# Designing an antibody Fv against a polymer-forming cytoskeletal protein

The target is a polymer-forming cytoskeletal protein from Rhizobium rosettiformans, possibly just one domain of it.

Target sequence: MEFFNKQIEGTLTLEQDLDFHGMINGNLTVPSGRILMMHGMINGDLVVDSGGRAHVAGTVNGTVINHGGEVTVEGTVYAVRDLDLTHPTLIAANAVVRPR

Starting Fv, with each chain numbered sequentially: VH: QVQLVQSGPEVKKPGTSMKISCKASGFTFTDVYIQWVRQARGQRLEWIGWILIESGDPNYAQKFQERVTITRDMSTSTAYMELSSLRSEDTAVYYCAAFSFKDLDFDYWGQGTLVTVSS VL: DIQMTQSPSSLSASVGDRVTITCRASQSINFTLNWYQQKPGRAPKLLIYAADYLASGVPSRFSGSGSGTDFTLTISSLQPEDFATYYCQQFFSLPFTFGQGTKLEIK

The predicted pose of the binder on its target:
Amino acid sequence: MEFFNKQIEGTLTLEQDLDFHGMINGNLTVPSGRILMMHGMINGDLVVDSGGRAHVAGTVNGTVINHGGEVTVEGTVYAVRDLDLTHPTLIAANAVVRPR
Amino acid sequence: QVQLVQSGPEVKKPGTSMKISCKASGFTFTDVYIQWVRQARGQRLEWIGWILIESGDPNYAQKFQERVTITRDMSTSTAYMELSSLRSEDTAVYYCAAFSFKDLDFDYWGQGTLVTVSS
Amino acid sequence: DIQMTQSPSSLSASVGDRVTITCRASQSINFTLNWYQQKPGRAPKLLIYAADYLASGVPSRFSGSGSGTDFTLTISSLQPEDFATYYCQQFFSLPFTFGQGTKLEIK
Repeated sequence: MEFFNKQIEGTLTLEQDLDFHGMINGNLTVPSGRILMMHGMINGDLVVDSGGRAHVAGTVNGTVINHGGEVTVEGTVYAVRDLDLTHPTLIAANAVVRPR
Repeated sequence: QVQLVQSGPEVKKPGTSMKISCKASGFTFTDVYIQWVRQARGQRLEWIGWILIESGDPNYAQKFQERVTITRDMSTSTAYMELSSLRSEDTAVYYCAAFSFKDLDFDYWGQGTLVTVSS
Repeated sequence: DIQMTQSPSSLSASVGDRVTITCRASQSINFTLNWYQQKPGRAPKLLIYAADYLASGVPSRFSGSGSGTDFTLTISSLQPEDFATYYCQQFFSLPFTFGQGTKLEIK
């Protein structure tokens, strides 16, 4: 799993498992077979494909869009959208879902 | 009971270096960035850089890149900022502040350290 | 670097007044903007985070609004302890830049 704590401009699809502590100004996609440990900030949407895995401990200033992956939220997100109701996003008791 | 305590004021000559400490207590030191911000008299706050405590990996504003070094010592829960090749325009109050992507309401600042650069 | 421009640079107001301070970013920063209060000789204190969320321990007379490039800090009924300088700060992109400040004075 690669560690990354720098700033990214633009939308990204993971090509490897990522321990992310940086900032991204755009959307981030976790494709099938990939794992994201999200400790940083996304200024956009987090998209998780079926077969993807994400743990959100940082902040998503946008929507977590779950197409059927394994997703947990402990940090702060704007909204959650589950598109496969057999794989709902798990929202921890200490998480913050911030409506706009 | 979160606290950031900075080292005391310094008077420096041009061309020398200064190093400020920022000792943290009351929270898990590895969970945050420590950022450094300065303010010259009557002027706006200016972001210098920060360090992710867990990794020890810093990021600097380009203006300071050539002269600043930010470090941490996990055994003493202390962050440091060193500025070299001091000039009179570096005279300012220097603050450390904790920042967390998990909790944007996390707002703790050191008391400030006055650094005076004069001949 | 993202420039942050505040308006006005200073203002005088009376206790009980409604006060409005604006902040404009040189590019869209969505809602990644903080408002700080700073009193002389003191470190800044967070008032509003992420454009419109009230920070812990901050009186409800403070509120924030805006997204994109235009942001507003409002004090609904000015109190004597509110005399300070107010700064906006973007946290969209490094380096995190501050506005030039708005000094609020009592009449």

All structures and binding changes described here are computer predictions, and none is a laboratory measurement.

## CDR-L3 and the heavy-chain loops

The first candidate carries light-chain p.Phe96Trp. Bottom line on this swap: binding is predicted to be unaffected. Phe96, in CDR-L3, rests against target Met23, and tryptophan does the same. Either aromatic ring suits the flexible, nonpolar methionine side chain, and the larger one finds no new partner. The starting design remains the template, the best design so far and the basis for the next swap.

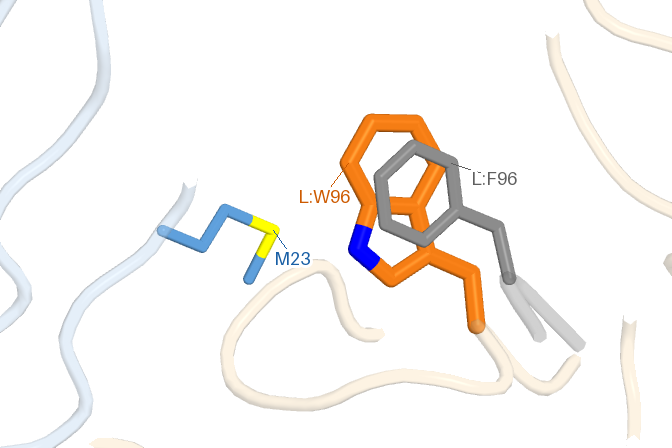
Light-chain p.Phe96Trp beside target Met23, with the old side chain in gray, the new one in orange and the target in blue. In every panel, a dashed line is a polar contact in that particular model; a bond that most other predictions lack is treated as absent in the text.

Introduced into this binder, heavy-chain p.Asp57Leu is a predicted setback for binding. Asp57, in CDR-H2, lies against target Asn5 and hydrogen-bonds to it. Leucine still touches Asn5 and also reaches target Phe3, but its side chain cannot hydrogen-bond. The backbone of heavy-chain Pro58 also loses its bond to target Lys6. The added nonpolar contact apparently does not repay these polar losses, and Asp57 stays.

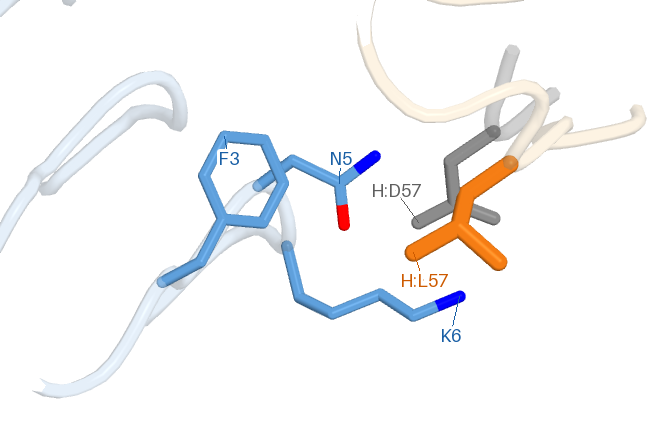
Heavy-chain p.Asp57Leu with target Phe3, Asn5 and Lys6.

When heavy-chain p.Phe101Tyr enters the template, predicted binding declines sharply. Phe101, in CDR-H3, nestles against target Met23, Gly40 and Met41, while its backbone hydrogen-bonds to target Thr59. The tyrosine version yields no reliable bound structure, so its contacts cannot be read. One possibility is that this largely nonpolar surface accommodates a hydroxyl poorly. The swap is dropped.

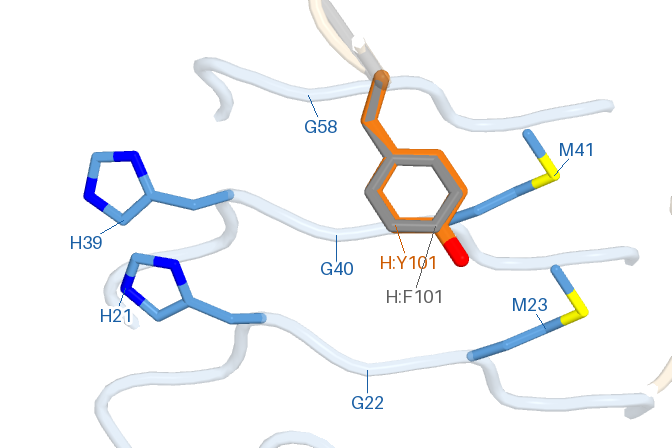
Heavy-chain p.Phe101Tyr with nearby target residues, including Met23, Gly40 and Met41.

## The light-chain loops

Bottom line on light-chain p.Phe92Tyr: improved binding in the prediction. Phe92, in CDR-L3, lies across target Asn25 and Asn43. Tyrosine keeps both contacts and adds a hydrogen bond to Asn25 through its backbone. The new hydroxyl does not make that bond, so any benefit from it may be indirect: a more polar ring could settle the loop better against the amide side chains. This candidate becomes the template.

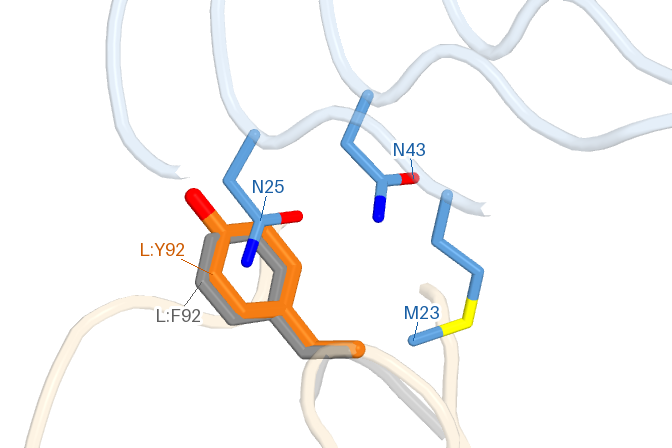
Light-chain p.Phe92Tyr with target Met23, Asn25 and Asn43.

Light-chain p.Asn30Gln is a computed improvement for binding. Asn30, in CDR-L1, only grazes target Asn43. Glutamine offers the same amide on a longer side chain and brushes target Gly44 and Asn61 as well. Extra reach toward this polar patch may help, although such faint contacts are a weak explanation. Gln30 joins Tyr92 in the template.

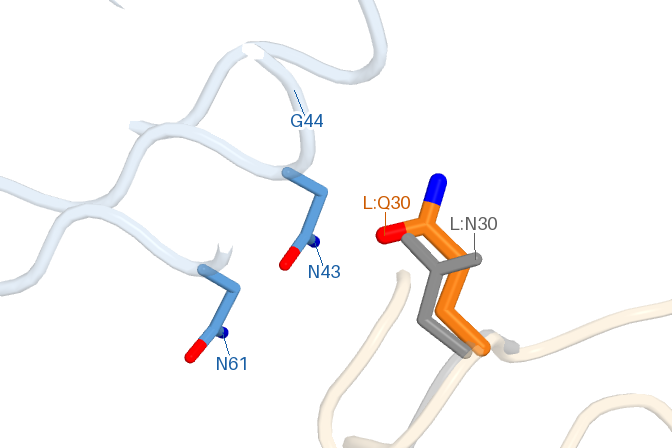
Light-chain p.Asn30Gln with target Asn43, Gly44 and Asn61.

With light-chain p.Tyr53His in the template, modelled binding declines. Tyr53, in CDR-L2, leans on target Arg98 and hydrogen-bonds to the backbone of target Pro99. Histidine keeps the Arg98 contact but loses the bond, probably because it lacks the reach of tyrosine's hydroxyl. Elsewhere, a hydrogen bond between light-chain Ser93 and target Asn25 disappears. Tyr53 is retained.

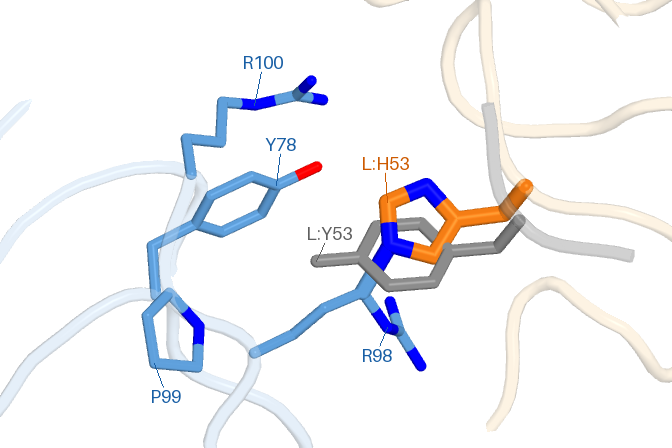
Light-chain p.Tyr53His with target Tyr78, Arg98, Pro99 and Arg100.

## CDR-H2 and CDR-L3

For heavy-chain p.Asp57Phe, the bottom line is poorer predicted binding. Phenylalanine meets target Phe3 but gives up both the contact and the hydrogen bond that aspartate makes with target Asn5. Heavy-chain Trp50 gains a contact with target Met23, while light-chain Ser93 loses its bond to target Asn25. Leucine and phenylalanine together suggest that a polar partner for Asn5 is worth more here than a hydrophobic partner for Phe3. The template keeps Asp57.

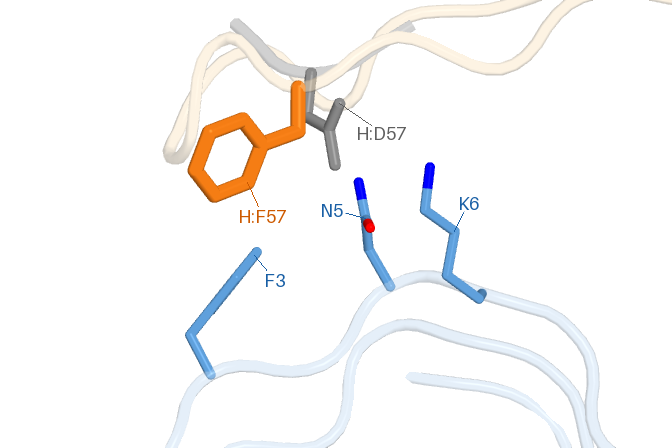
Heavy-chain p.Asp57Phe with target Phe3, Asn5 and Lys6.

Introduced into this binder, light-chain p.Leu94Pro is expected to set binding back. Leu94, in CDR-L3, touches target Met23 and hydrogen-bonds to target Gln7 through its backbone. Proline merely skims Gln7. Its light-chain neighbors suffer too: Phe91 loses target Met41, Tyr92 loses target Asn43, and Ser93 loses its bond to target Asn25. Proline has no backbone NH and restricts backbone angles, so it probably reshapes the loop. Leu94 stays.

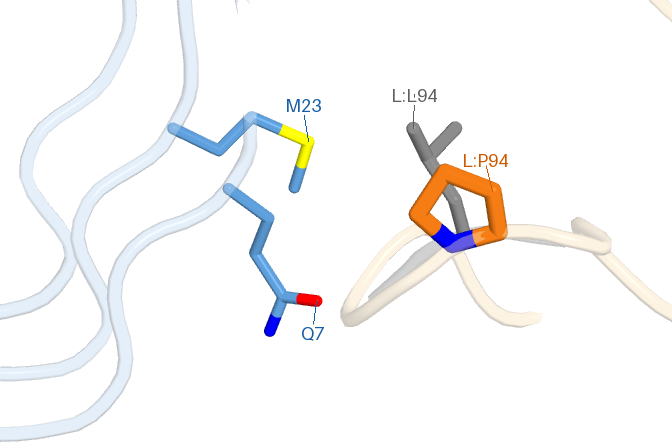
Light-chain p.Leu94Pro with target Gln7 and Met23.

When heavy-chain p.Ser55Phe is introduced, predicted binding holds steady. Ser55, in CDR-H2, sits against target Phe3. Phenylalanine keeps that contact and extends to target His21. There is evidently room for a ring, but touching more of the target brings no clear benefit, and the template is unchanged.

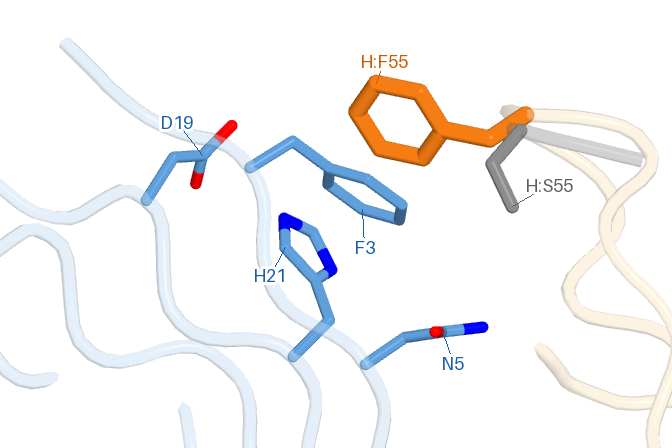
Heavy-chain p.Ser55Phe with target Phe3, Asn5, Asp19 and His21.

Bottom line on heavy-chain p.Ser55Gly: better computed binding. Glycine has only a faint contact with target Phe3, and the gains appear elsewhere. Heavy-chain Asp31 now touches and hydrogen-bonds to target His39. Heavy-chain Asp57 no longer rests against target Asn5 but bonds to it through its own backbone. Since a large ring at position 55 is neutral, simple relief of crowding seems unlikely. More plausibly, glycine's backbone freedom lets the heavy-chain loops settle differently. Gly55 is carried forward.

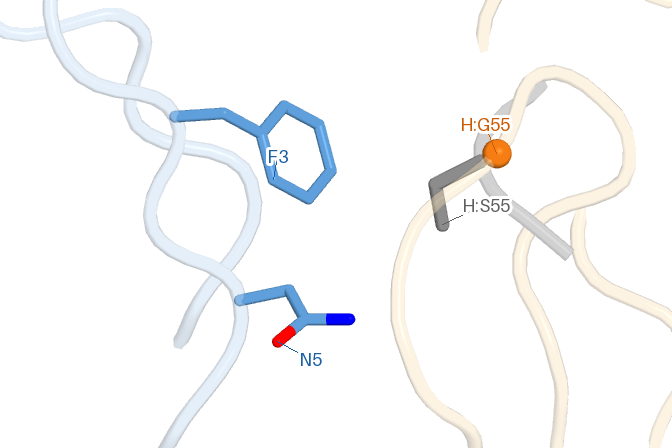
Heavy-chain p.Ser55Gly with target Phe3 and Asn5.

Tried again in the updated template, light-chain p.Phe96Trp is predicted to be a neutral change for binding. Tryptophan again takes over phenylalanine's contact with target Met23, and this time heavy-chain Trp50 also reaches that methionine. The same outcome in two backgrounds suggests that either ring serves. Phe96 remains.

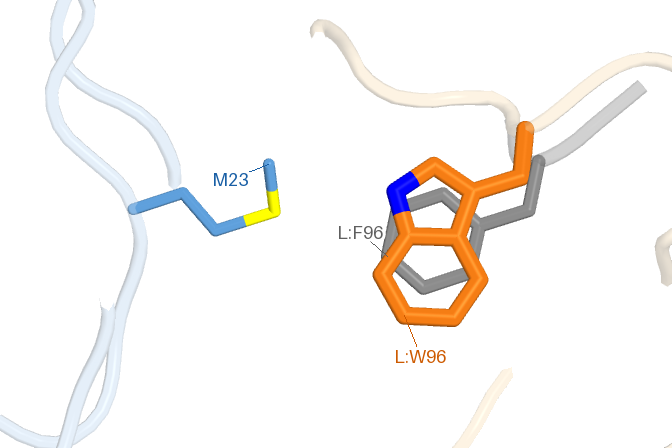
Light-chain p.Phe96Trp beside target Met23.

When heavy-chain p.Asn59Arg goes into the template, binding is modelled to weaken. In this template Asn59, in CDR-H2, hydrogen-bonds to the backbone of target Asn5. Arginine loses that bond and only brushes target Lys6, a like-charged neighbor. Heavy-chain Asp57 also loses its backbone bond to Asn5, while light-chain Phe31 and Leu94 part from target Asn61 and Met23, respectively. Heavy-chain Lys102 does gain a contact with target Ala57. Arginine's length and charge probably both fit poorly here, and Asn59 is kept.

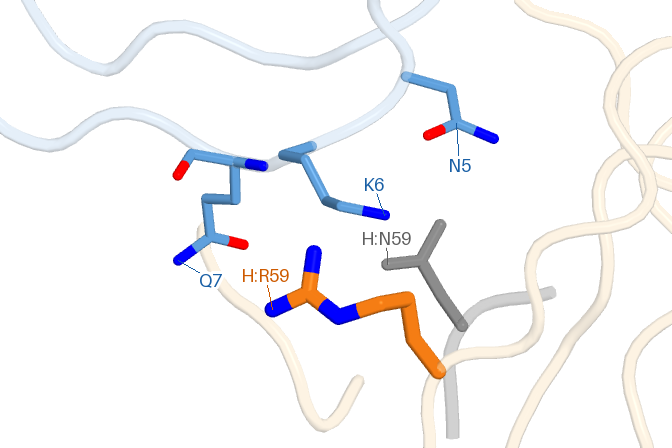
Heavy-chain p.Asn59Arg with target Asn5, Lys6 and Gln7.

## CDR-H3

The bottom line on heavy-chain p.Phe101Tyr in the current template is much poorer predicted binding. This time the contacts can be read. Tyrosine keeps those of phenylalanine, with target Met23, Gly40, Met41 and Thr59, and adds target His39 and Gly58. Heavy-chain Lys102 also reaches target Ala57. However, light-chain Ser93 loses its bond to target Asn25, and light-chain Leu94 leaves Met23. The hydroxyl finds no hydrogen-bond partner and may nudge the Fv out of position, though the contacts do not fully explain so large a decline. Phe101 stays.

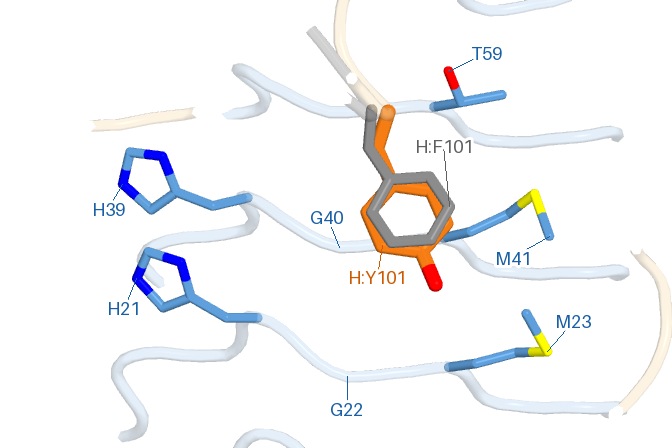
Heavy-chain p.Phe101Tyr with nearby target residues, including Met23, His39, Gly40, Met41 and Thr59.

Introduced into this binder, heavy-chain p.Phe101Asn is a major predicted setback for binding. No trustworthy bound structure emerges. A small polar amide presumably cannot cover target Met23, Gly40 and Met41 as the phenyl ring does. Taken with the tyrosine results, this suggests that the site needs both bulk and a wholly nonpolar side chain. The swap is discarded.

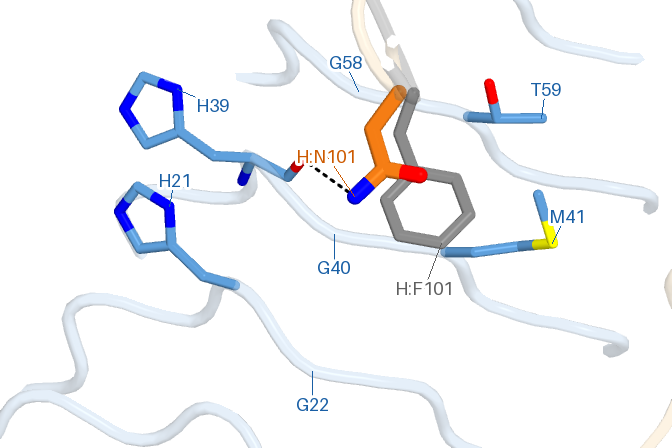
Heavy-chain p.Phe101Asn with nearby target residues, including Gly40, Met41 and Thr59.

## CDR-H1 and the light-chain framework

When heavy-chain p.Phe29Ser is introduced, predicted binding improves. Neither residue at this CDR-H1 position makes a consistent contact with the target, but nearby heavy-chain Asp31 gains a hydrogen bond to target His21. Phenylalanine at this position usually points into the antibody and supports the loop, so replacing it may let Asp31 shift. That indirect effect is an inference, and the result says nothing about the antibody's own stability. Ser29 enters the template.

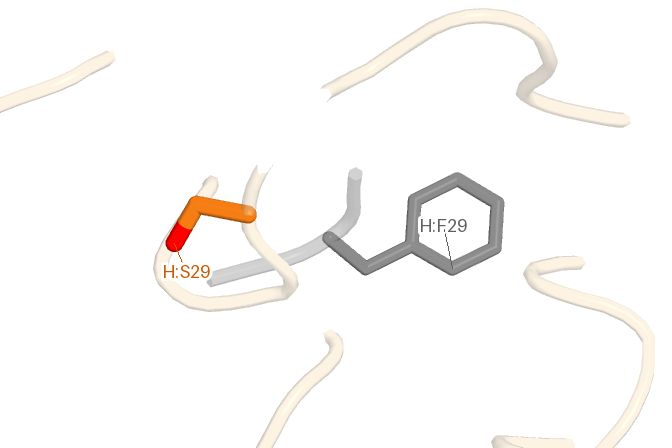
Heavy-chain p.Phe29Ser, with no target residue close enough to be drawn.

Bottom line on light-chain p.Tyr49Phe: essentially no change in computed binding. Tyr49, a framework residue next to CDR-L2, lies against target Arg98 and hydrogen-bonds to it. Phenylalanine loses the bond but keeps the ring contact. Aromatic rings pair well with arginine, and here the ring appears to matter more than the hydroxyl. The template keeps Tyr49.

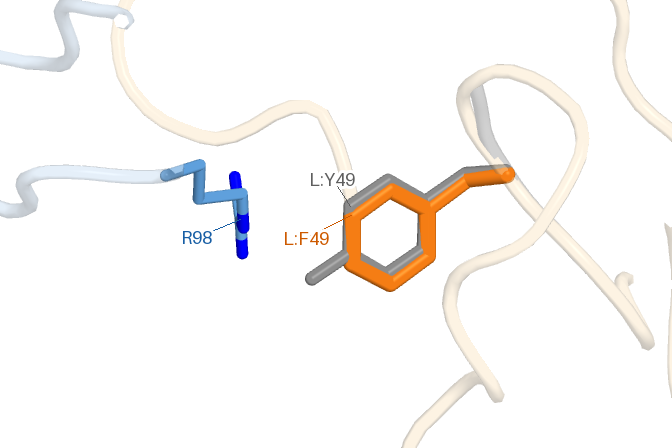
Light-chain p.Tyr49Phe beside target Arg98.

## The assembled interface

The best design combines heavy-chain p.Phe29Ser and p.Ser55Gly with light-chain p.Asn30Gln and p.Phe92Tyr. It is predicted to bind far better than the starting Fv, and its interface is modelled with confidence.

Final sequence: VH: QVQLVQSGPEVKKPGTSMKISCKASGFTSTDVYIQWVRQARGQRLEWIGWILIEGGDPNYAQKFQERVTITRDMSTSTAYMELSSLRSEDTAVYYCAAFSFKDLDFDYWGQGTLVTVSS VL: DIQMTQSPSSLSASVGDRVTITCRASQSIQFTLNWYQQKPGRAPKLLIYAADYLASGVPSRFSGSGSGTDFTLTISSLQPEDFATYYCQQFYSLPFTFGQGTKLEIK

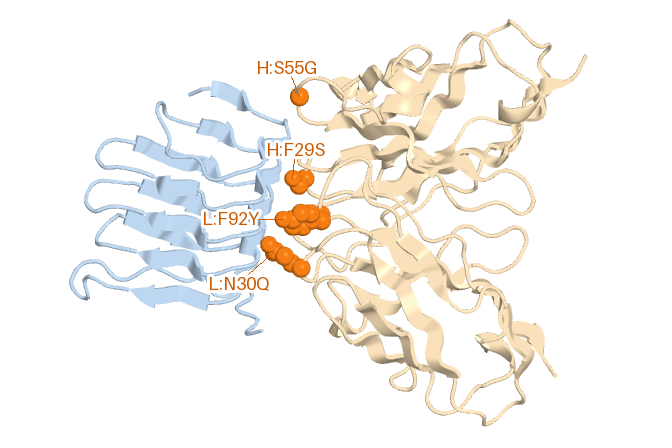
The whole final complex, with the target in pale blue, the binder in pale orange and the side chains that differ from the start as orange spheres.

## What the target wants from a binder

The predictions favor a nonpolar center over target Met23, Gly40 and Met41. Heavy-chain Phe101 is the most sensitive position tested, supported by heavy-chain Trp50 and light-chain Phe91, Leu94 and Phe96. Light-chain position 96 accepts tryptophan as well.

Around that center, they favor polar partners. Heavy-chain Asp57 and Asn59 are preferred near target Asn5, although Asn59 makes no steady contact in the final model. Heavy-chain Asp31 bonds to target His21 and His39, and heavy-chain Tyr33 bonds to the backbone of His21. Light-chain Tyr92, Ser93 and Gln30 suit the patch around target Asn25 and Asn43.

Target Arg98 and Arg100 are met by light-chain aromatic rings at positions 31, 49 and 53, and Arg100 also forms a salt bridge with light-chain Asp52. Tyrosine is preferred to histidine at 53, whereas the hydroxyl at 49 appears dispensable.

At heavy-chain positions 29 and 55, the predictions favor serine and glycine, respectively, probably for their effects on loop shape. They disfavor tyrosine or asparagine at heavy-chain 101, hydrophobic replacements at heavy-chain 57, arginine at heavy-chain 59 and proline at light-chain 94.